# Fitting a minibinder to a Tubby C-terminal domain

The surface this binder covers is made of strands and loops, with aromatic and aliphatic side chains lying among polar groups and lysines. It belongs to a Tubby C-terminal domain-containing protein from Petrosaviidae.

Target sequence: MSRVHPTLRRTDDEEPATTADRPSIWTVWNKSSMGFHGTDGFSIYDSKGRLAFRVDNYSRKHKCFAGQLLLMDANGKALMALRPQQILSMHDRWSGFKGEGGLDPKCSRTHVFSMKRRSILQGCDKAEVYMDSPNDPSPLPRFKTEGCFRRRDCKILGSNGEEVAQISHKKVNRSVTLGDDVFSLIIQPYTDAELIMAFLVIMDRIC

Starting binder, 70 residues: MKIKVRVYLVSLLDLDPDVLKRPGNEVEVEPEEYEEFKKKLVDNNEVVEEIIRKGAVVFRQDGFYVIIKP

Structure prediction before any mutation:
């Protein structure tokens, strides 16, 4: 009991994250749709209401000039660069790069994933994600969406159809459903949350 | 008959006395629900008190202040 502890956290137990074997819950704000000046993307809060991720549009106030987006932590440290692919087709493919790699052409080896729009039938397009993996050259998507992201009724599924994340409207007091400007995100255990946040950012552009 | 209110979620770390100047989320609630909200307890805080004096109901949920302005 009175052993030396290097932290306030009782390191001998390492207090496993309470979410290690249970879903994590996040609140996502789409600040661009709220009419305030600021970022053109999401602000993402953990279950304790602390800002955890944010998105900035590298295009200044030139909305039609949008090129690349940057997913950052709460302190503004770059986590992933998100880049639309320059092809003849509009808005159908994006790539994610670790850190600021997508903003610097000389760092192209930091490519992590590609996300592709699958359908445009009703304007609630689906998305498929292909991960860079030299030891798994499968041509099949590693993740895909189910439902409608625009209506905040959407799931992200893994390659075996297992739920990885769920997007739904935010509720207050369990009885009041808020509009589309804020939503709940539930991420299943053992899932890379940073990756899921990057997927959401791109889904907001292509879905 | 439902009443129209604006709802705000504000992180406990980002509380701003000018929050009610934002557009907020417009929703409709039953009068009974609104009376329930008015009964909820909230931490003693000068900014919260100012917001309440401006006619809003405030309570906490999941690391956020919920602010409801009729």
């Amino acid at each position: 009991m009175s052993r030396v502890h290097p932290t306030l956290r009782r390191t001998d137990d390492e207090e496993p994250a309470t979410t290690a074997d249970r879903p994590s819950i996040w609140t996502v704000w789409n600040k661009s749709s709220m009419g305030f000046h600021g970022t053109d993307g999401f602000s993402i809060y953990d279950s304790k209401g602390r800002l955890a991720f944010r998105v900035d549009n590298y295009s200044r106030k030139h909305k039609c000039f949008a090129g690349q987006l940057l997913l950052m932590d709460a302190n503004g440290k770059a986590l992933m660069a998100l880049r639309p692919q320059q092809i003849l087709s509009m808005h159908d493919r994006w790539s994610g790069f670790k850190g600021e790699g997508g903003l610097d052409p000389k760092c192209s080896r930091t490519h992590v994933f590609s996300m592709k729009r699958r359908s445009i039938l009703q304007g609630c397009d689906k998305a498929e994600v292909y991960m860079d993996s030299p030891n798994d050259p499968s041509p099949l998507p590693r993740f895909k969406t189910e439902g409608c992201f625009r209506r905040r009724d959407c799931k992200i599924l893994g390659s075996n159809g297992e739920e990885v994340a769920q997007i739904s409207h935010k509720k207050v007091n369990r009885s009041v459903t808020l509009g589309d400007d804020v939503f709940s995100l539930i991420i299943q255990p053992y899932t890379d949350a940073e990756l899921i946040m990057a997927f959401l950012v791109i889904m907001d552009r292509i879905c | 008959m439902k009443i129209k209110v604006r709802v705000y979620l504000v992180s406990l770390l980002d509380l701003d006395p000018d929050v009610l100047k934002r557009p907020g989320n417009e929703v409709e609630v039953e009068p009974e629900e609104y009376e329930e909200f008015k009964k909820k307890l909230v931490d003693n805080n000068e900014v919260v008190e100012e917001i309440i004096r401006k006619g809003a109901v405030v309570f906490r949920q999941d690391g956020f202040y919920v602010i409801i302005k009729p």

Every structure and binding outcome here is predicted by computation, and none is measured. Each candidate is made from the incumbent, the best design so far, and compared with it.

## The binder's strands and the turn at position 63

What does Val66→Arg do in the binder's fourth strand? Predicted affinity falls sharply. Val66 rests against the target's Val172, whereas the arginine candidate has no reliable docked arrangement. A long, charged side chain probably fits badly against this nonpolar partner.

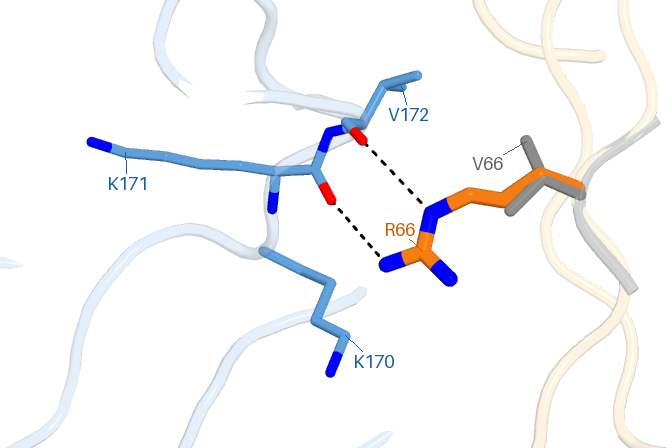
Val66→Arg near target Lys170, Lys171 and Val172, with the old side chain gray, the new one orange and target residues blue. The close-ups each come from a single predicted structure, whose polar contacts are dashed; the text goes by what most predictions agree on, which may be fewer bonds.

How does Asn25→Ser fare in the second strand? Predicted affinity is essentially unchanged, and the incumbent stays. Asn25 lies against the target's Leu178 and hydrogen-bonds to the backbone of Gly179. The shorter serine only grazes them, so the asparagine's contacts seem to contribute little.

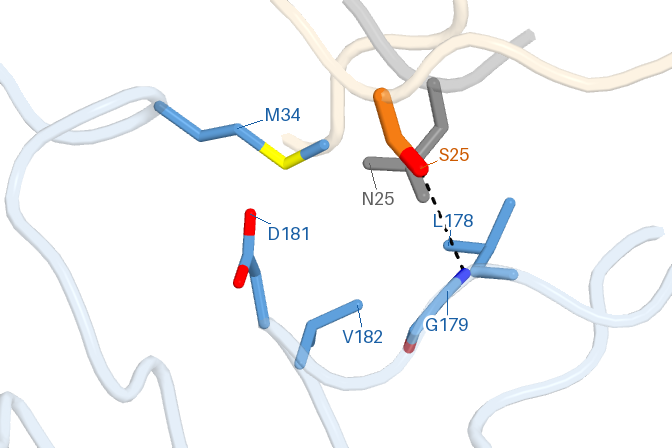
Asn25→Ser with target Leu178, Gly179 and Asp181.

And Phe64→Arg, back in the fourth strand? This is a far poorer predicted binder. The phenylalanine sits against the target's Thr27, Tyr45 and Gly49; with arginine, the complex cannot be modelled with confidence. Burying a charge where a hydrophobic ring was is the likely cost.

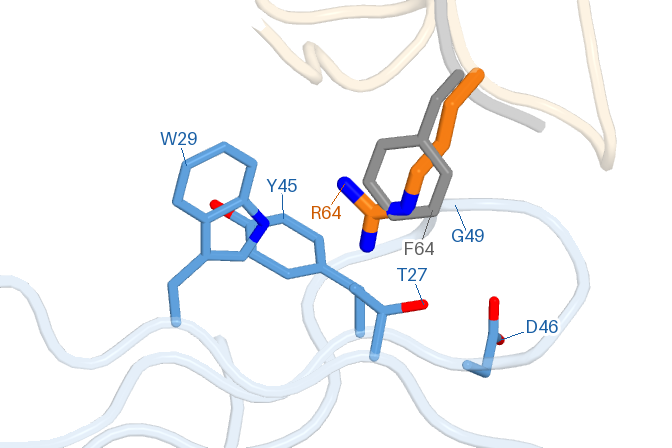
Phe64→Arg, laid onto the earlier design's pose, with target Thr27, Trp29, Tyr45 and Gly49.

What comes of Gly63→Asp in the adjoining turn? It is expected to hurt. Glycine skims the target's Ser47, Lys48 and Gly49, while aspartate presses against Lys48 and the binder shifts. Binder residues 11 and 64 gain contacts, but Val27 loses the target's Val176. Even beside an opposite charge, a side chain here may disturb the fit.

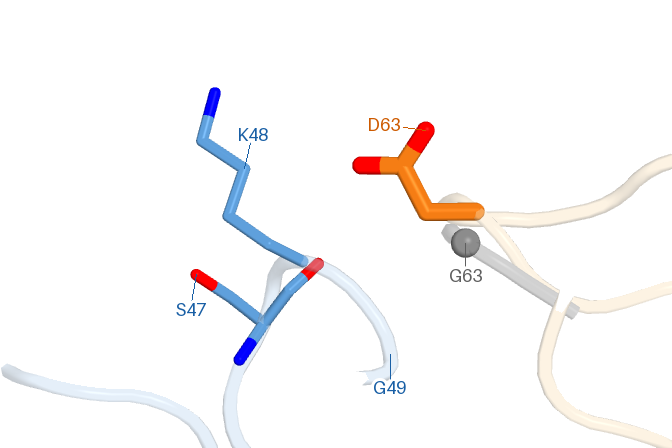
Gly63→Asp beside target Ser47, Lys48 and Gly49.

What about Leu9→Ile with Gln61→Val, in the first and third strands? Predicted affinity drops steeply. Leu9 nestles among the target's Trp29, Lys170 and Leu178. Gln61 touches Val172 and hydrogen-bonds to the backbone of Lys171 and Asn173, which valine's side chain cannot do. No dependable pose emerges, and either mutation could be responsible.

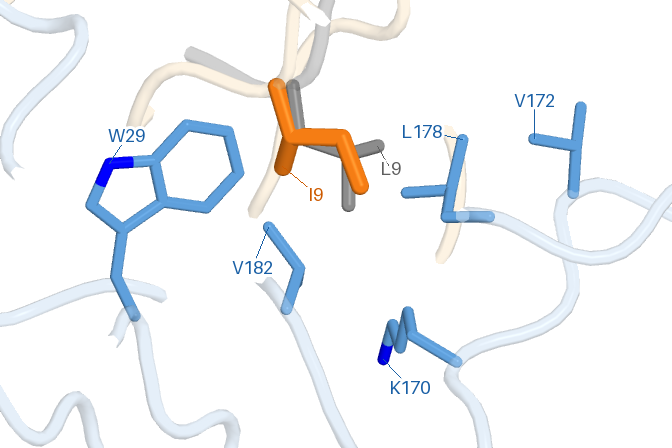
Leu9→Ile with target Trp29, Lys170 and Leu178.

What does Gln61→Phe do on its own? It gives a poorer predicted binder, whose placement is uncertain. The ring offers nonpolar surface but cannot replace glutamine's hydrogen bonds, suggesting that this stretch of target backbone needs a polar partner.

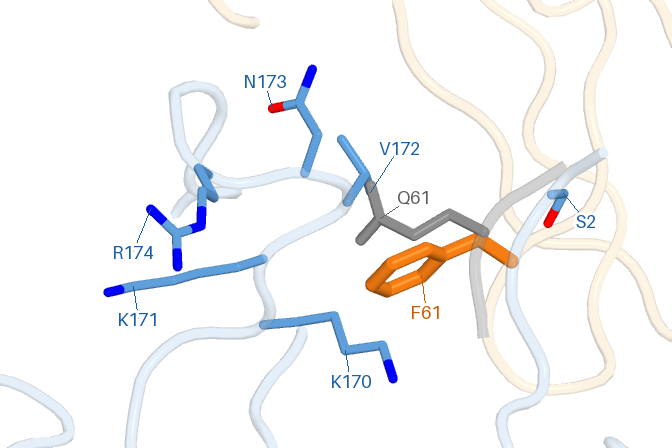
Gln61→Phe near target Lys171, Val172 and Asn173.

Suppose we combine Glu33→Asn, in the second helix, with Gly63→Leu? The pair is expected to hurt badly, and no convincing complex forms. Shortening Glu33 may break its hydrogen bond to the target's Ser175, and leucine may crowd the turn, but the effects cannot be separated.

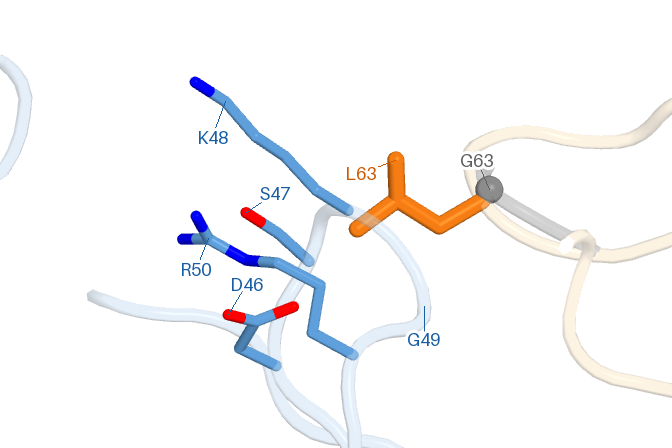
Gly63→Leu, laid onto the earlier design's pose, beside target Ser47, Lys48 and Gly49.

How about Leu9→Lys with Phe59→Asp? Predicted affinity falls a long way, with no trustworthy pose. Both mutations put charges in place of hydrophobic groups: Leu9 by the target's Trp29, and third-strand Phe59 against Asn173. Either or both could be costly.

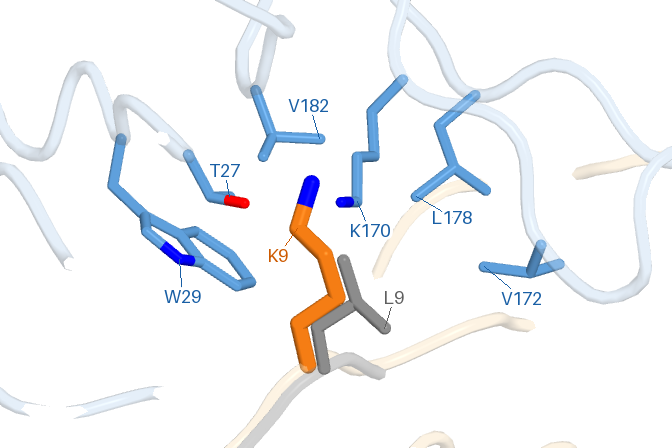
Leu9→Lys, laid onto the earlier design's pose, with target Trp29, Lys170 and Leu178.

## The loop after the first strand and its surroundings

What happens with Ser11→Pro and Leu12→Pro? The candidate is a better predicted binder and becomes the incumbent. Pro11 keeps serine's contact with the target's Tyr45 but gives up its hydrogen bond to the Gly49 backbone. Pro12 settles against Gly49, where leucine had no lasting contact. The binder's Arg22 gains a hydrogen bond to the Met34 backbone, while Asn25 loses its bond to Gly179. The prolines may stiffen the loop in a useful shape, though neither is tested alone.

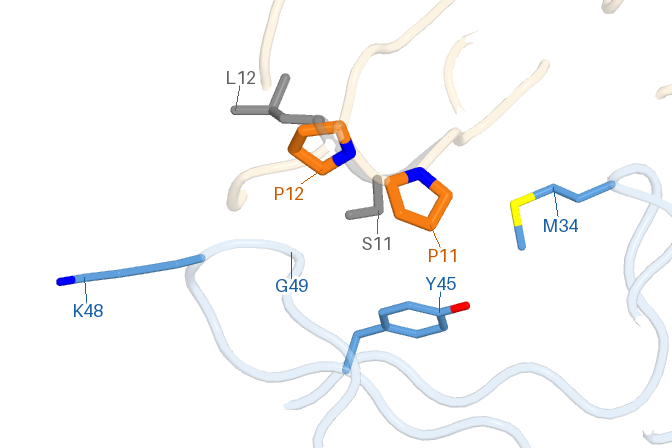
Ser11→Pro and Leu12→Pro with target Met34, Tyr45 and Gly49.

What does Leu9→Lys do by itself? It is expected to hurt severely. Leucine lies against the target's Trp29 and Lys170, and lysine leaves the docking unresolved. This mutation alone is enough, plausibly because it brings a positive charge into a nonpolar contact beside another lysine.

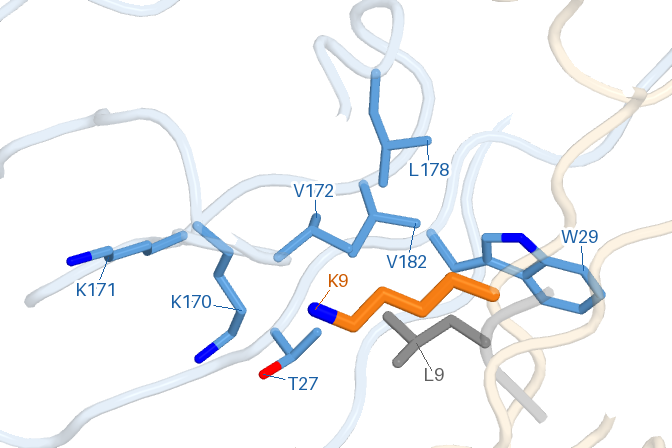
Leu9→Lys near target Trp29, Lys170 and Leu178.

And Pro12→Lys with Val27→Ala? Predicted affinity falls. Lys12 hardly reaches the target's Gly49, and Ala27 no longer holds against Val176. The binder's Arg22 also loses its bond to Met34, and Lys40 lets go of Asn173. Looser packing at either mutated site could explain the decline.

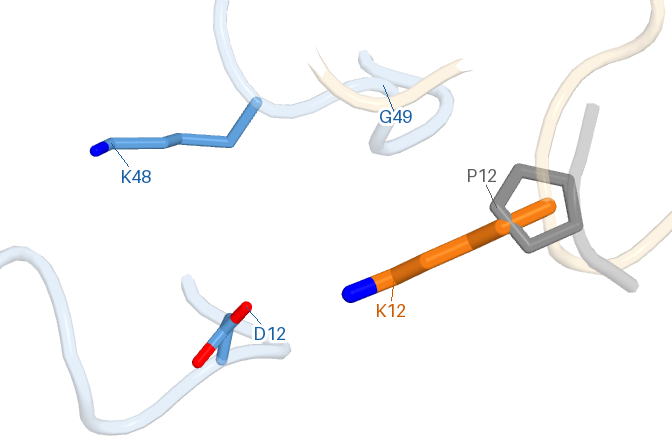
Pro12→Lys with the target's Asp12, Lys48 and Gly49.

How does the loop mutation Arg22→Lys compare? Predicted affinity holds about level, so arginine stays. Lysine keeps the charge but only brushes the target's Met34, suggesting that arginine's hydrogen bond to that backbone is dispensable.

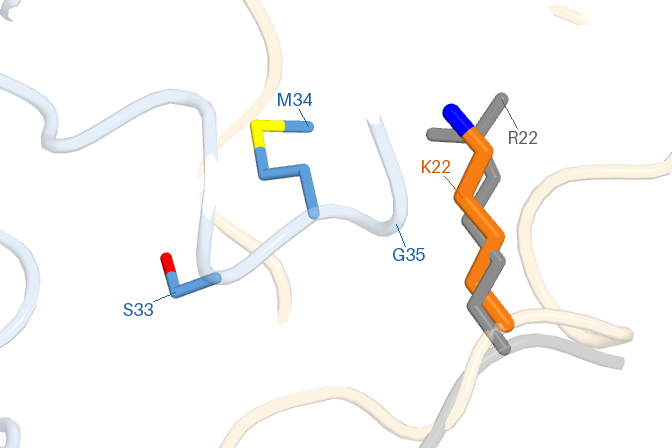
Arg22→Lys beside target Ser33, Met34 and Gly35.

## The fourth strand and its turn

What follows from Phe64→Leu with Ile67→Val? Predicted affinity rises, and both mutations are carried forward. Leu64 keeps the target's Thr27 and trades Tyr45 and Gly49 for Trp29. Residue 67 has no persistent target contact before or after. The binder's Phe37 moves from Val176 to Val172, and Lys40 leaves Asn173. Leucine may fit better while staying hydrophobic, but an indirect effect of Val67 remains possible.

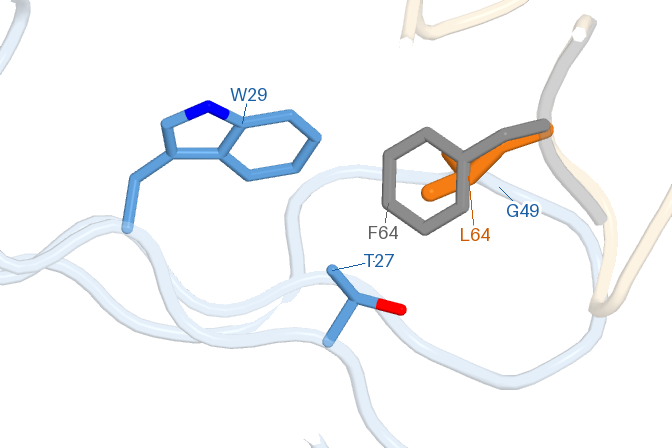
Phe64→Leu with target Thr27, Trp29 and Gly49, the old binder laid onto the new pose.

What of Arg22→Met with Gly63→Leu? This is a much poorer predicted binder, with no credible pose. In the incumbent, Arg22 bonds to the target's Met34 backbone and leans on Phe36, and Gly63 makes a backbone-to-backbone hydrogen bond with Ser47. Leucine may obstruct that close approach, although methionine could share the blame.

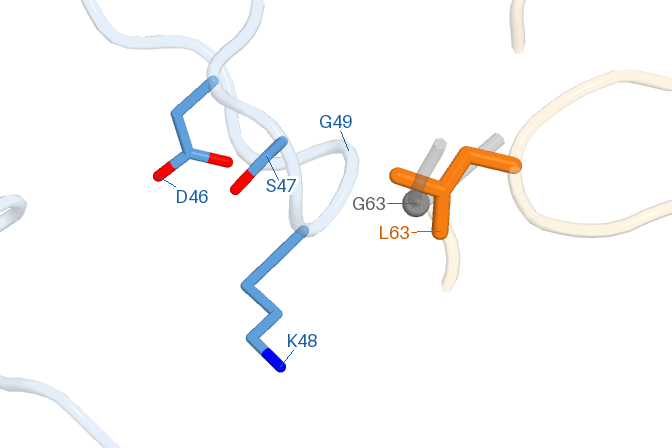
Gly63→Leu beside target Asp46, Ser47, Lys48 and Gly49.

How does Gly63→Asp fare on this incumbent? Predicted affinity falls steeply. Aspartate again meets the target's Lys48, and the backbone bond to Ser47 disappears. New contacts from the binder's Val29 to Val176 and Gln61 to Asn173 do not compensate. The turn seems to need glycine's small size or backbone freedom.

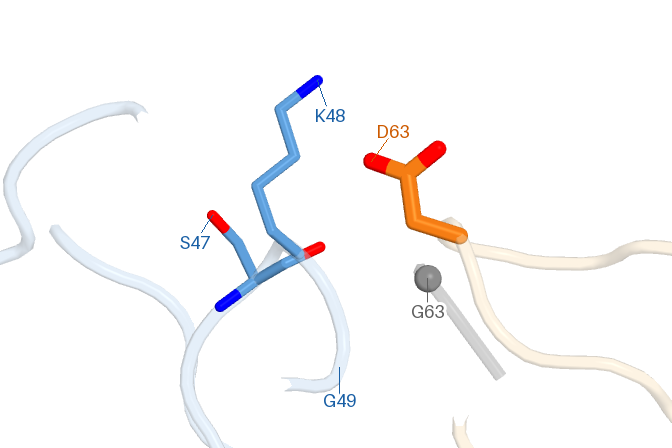
Gly63→Asp with target Ser47, Lys48 and Gly49.

## The binder's first loop, second strand and second helix

What do Leu13→Glu and Asp16→Glu do? They leave predicted affinity much as it was and are not kept. Neither loop position engages the target steadily, before or after, which probably explains the indifference.

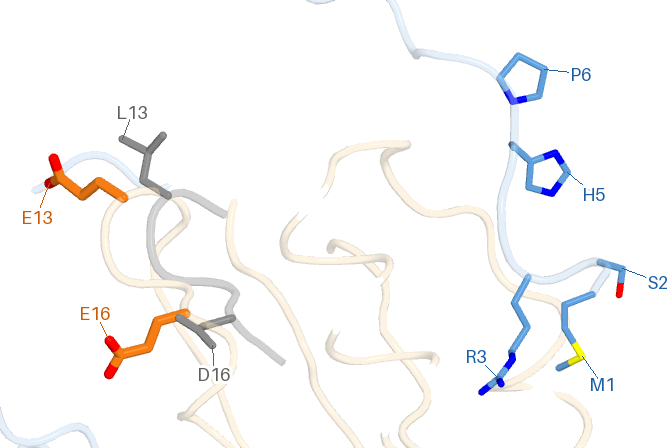
Leu13→Glu and Asp16→Glu with target Met1, Ser2, Arg3, His5 and Pro6.

And Asn25→Tyr? It is expected to help, and this candidate becomes the incumbent. Asparagine at this stage touches only the target's Leu178. Tyrosine spreads across Met34, Leu178, Gly179, Asp181 and Val182, and hydrogen-bonds to Trp29 and Asp181. The binder's Pro23 gains Met34 and Val29 gains Val176, while Phe59 loses Val172. A large ring with a polar tip apparently fills space that asparagine and serine leave empty.

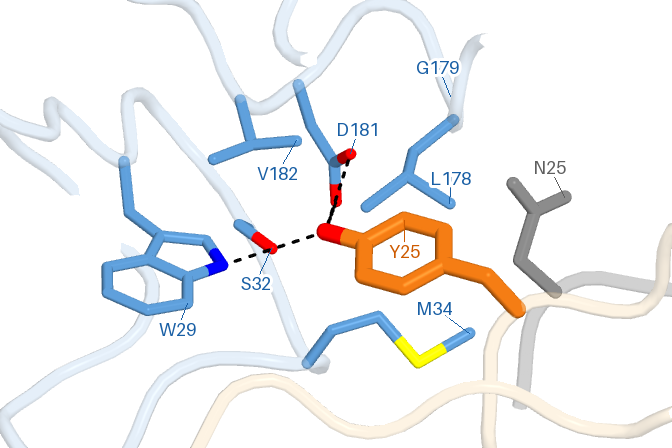
Asn25→Tyr among target Trp29, Met34, Leu178, Asp181 and Val182.

What happens with Pro11→Met and Glu33→Leu? The result is a far poorer predicted binder. Met11 keeps proline's contacts with the target's Phe36 and Tyr45, but the binder's Val10, Asp14 and Arg22 all lose Phe36. Leu33 cannot make glutamate's hydrogen bonds to Asn173 and Ser175. Despite gains at binder positions 40, 59 and 61, a looser loop, the lost bonds or both seem to dominate.

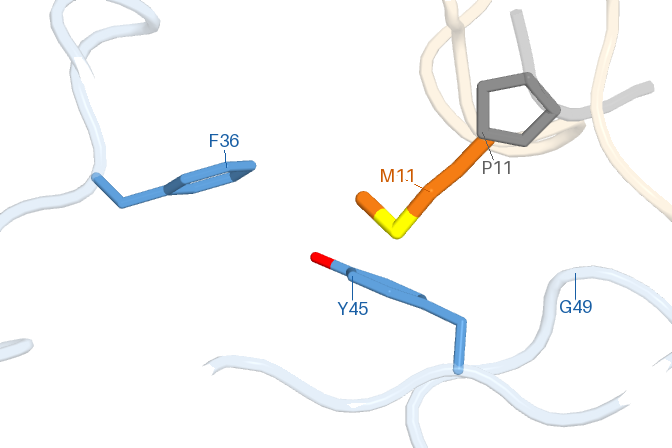
Pro11→Met with target Phe36, Tyr45 and Gly49.

## What the target wants

The best design carries Ser11→Pro, Leu12→Pro, Asn25→Tyr, Phe64→Leu and Ile67→Val. It is a far better predicted binder than the start, with a confidently modelled interface.

Final binder: MKIKVRVYLVPPLDLDPDVLKRPGYEVEVEPEEYEEFKKKLVDNNEVVEEIIRKGAVVFRQDGLYVVIKP

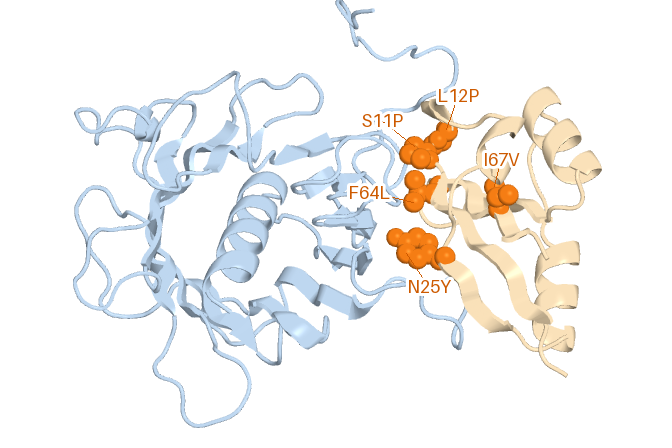
The final complex, with the target pale blue, the binder pale orange and side chains that differ from the start as orange spheres.

The predictions favor hydrophobic side chains at binder positions 9, 64 and 66: leucines against the target's Trp29, and valine against Val172. At 25 they favor tyrosine, which both packs around Leu178 and hydrogen-bonds to Trp29 and Asp181.

They also favor polar Gln61 against the target's Lys171 backbone and Gly63 beside Ser47. On the evidence of paired mutations only, they support prolines at 11 and 12 against Phe36, Tyr45 and Gly49, Val27 against Val176, and Glu33 bonding to Asn173 and Ser175.

The changes to avoid are positive charges at 9, 64 or 66, a nonpolar ring at 61, and aspartate or probably any bulky side chain at 63.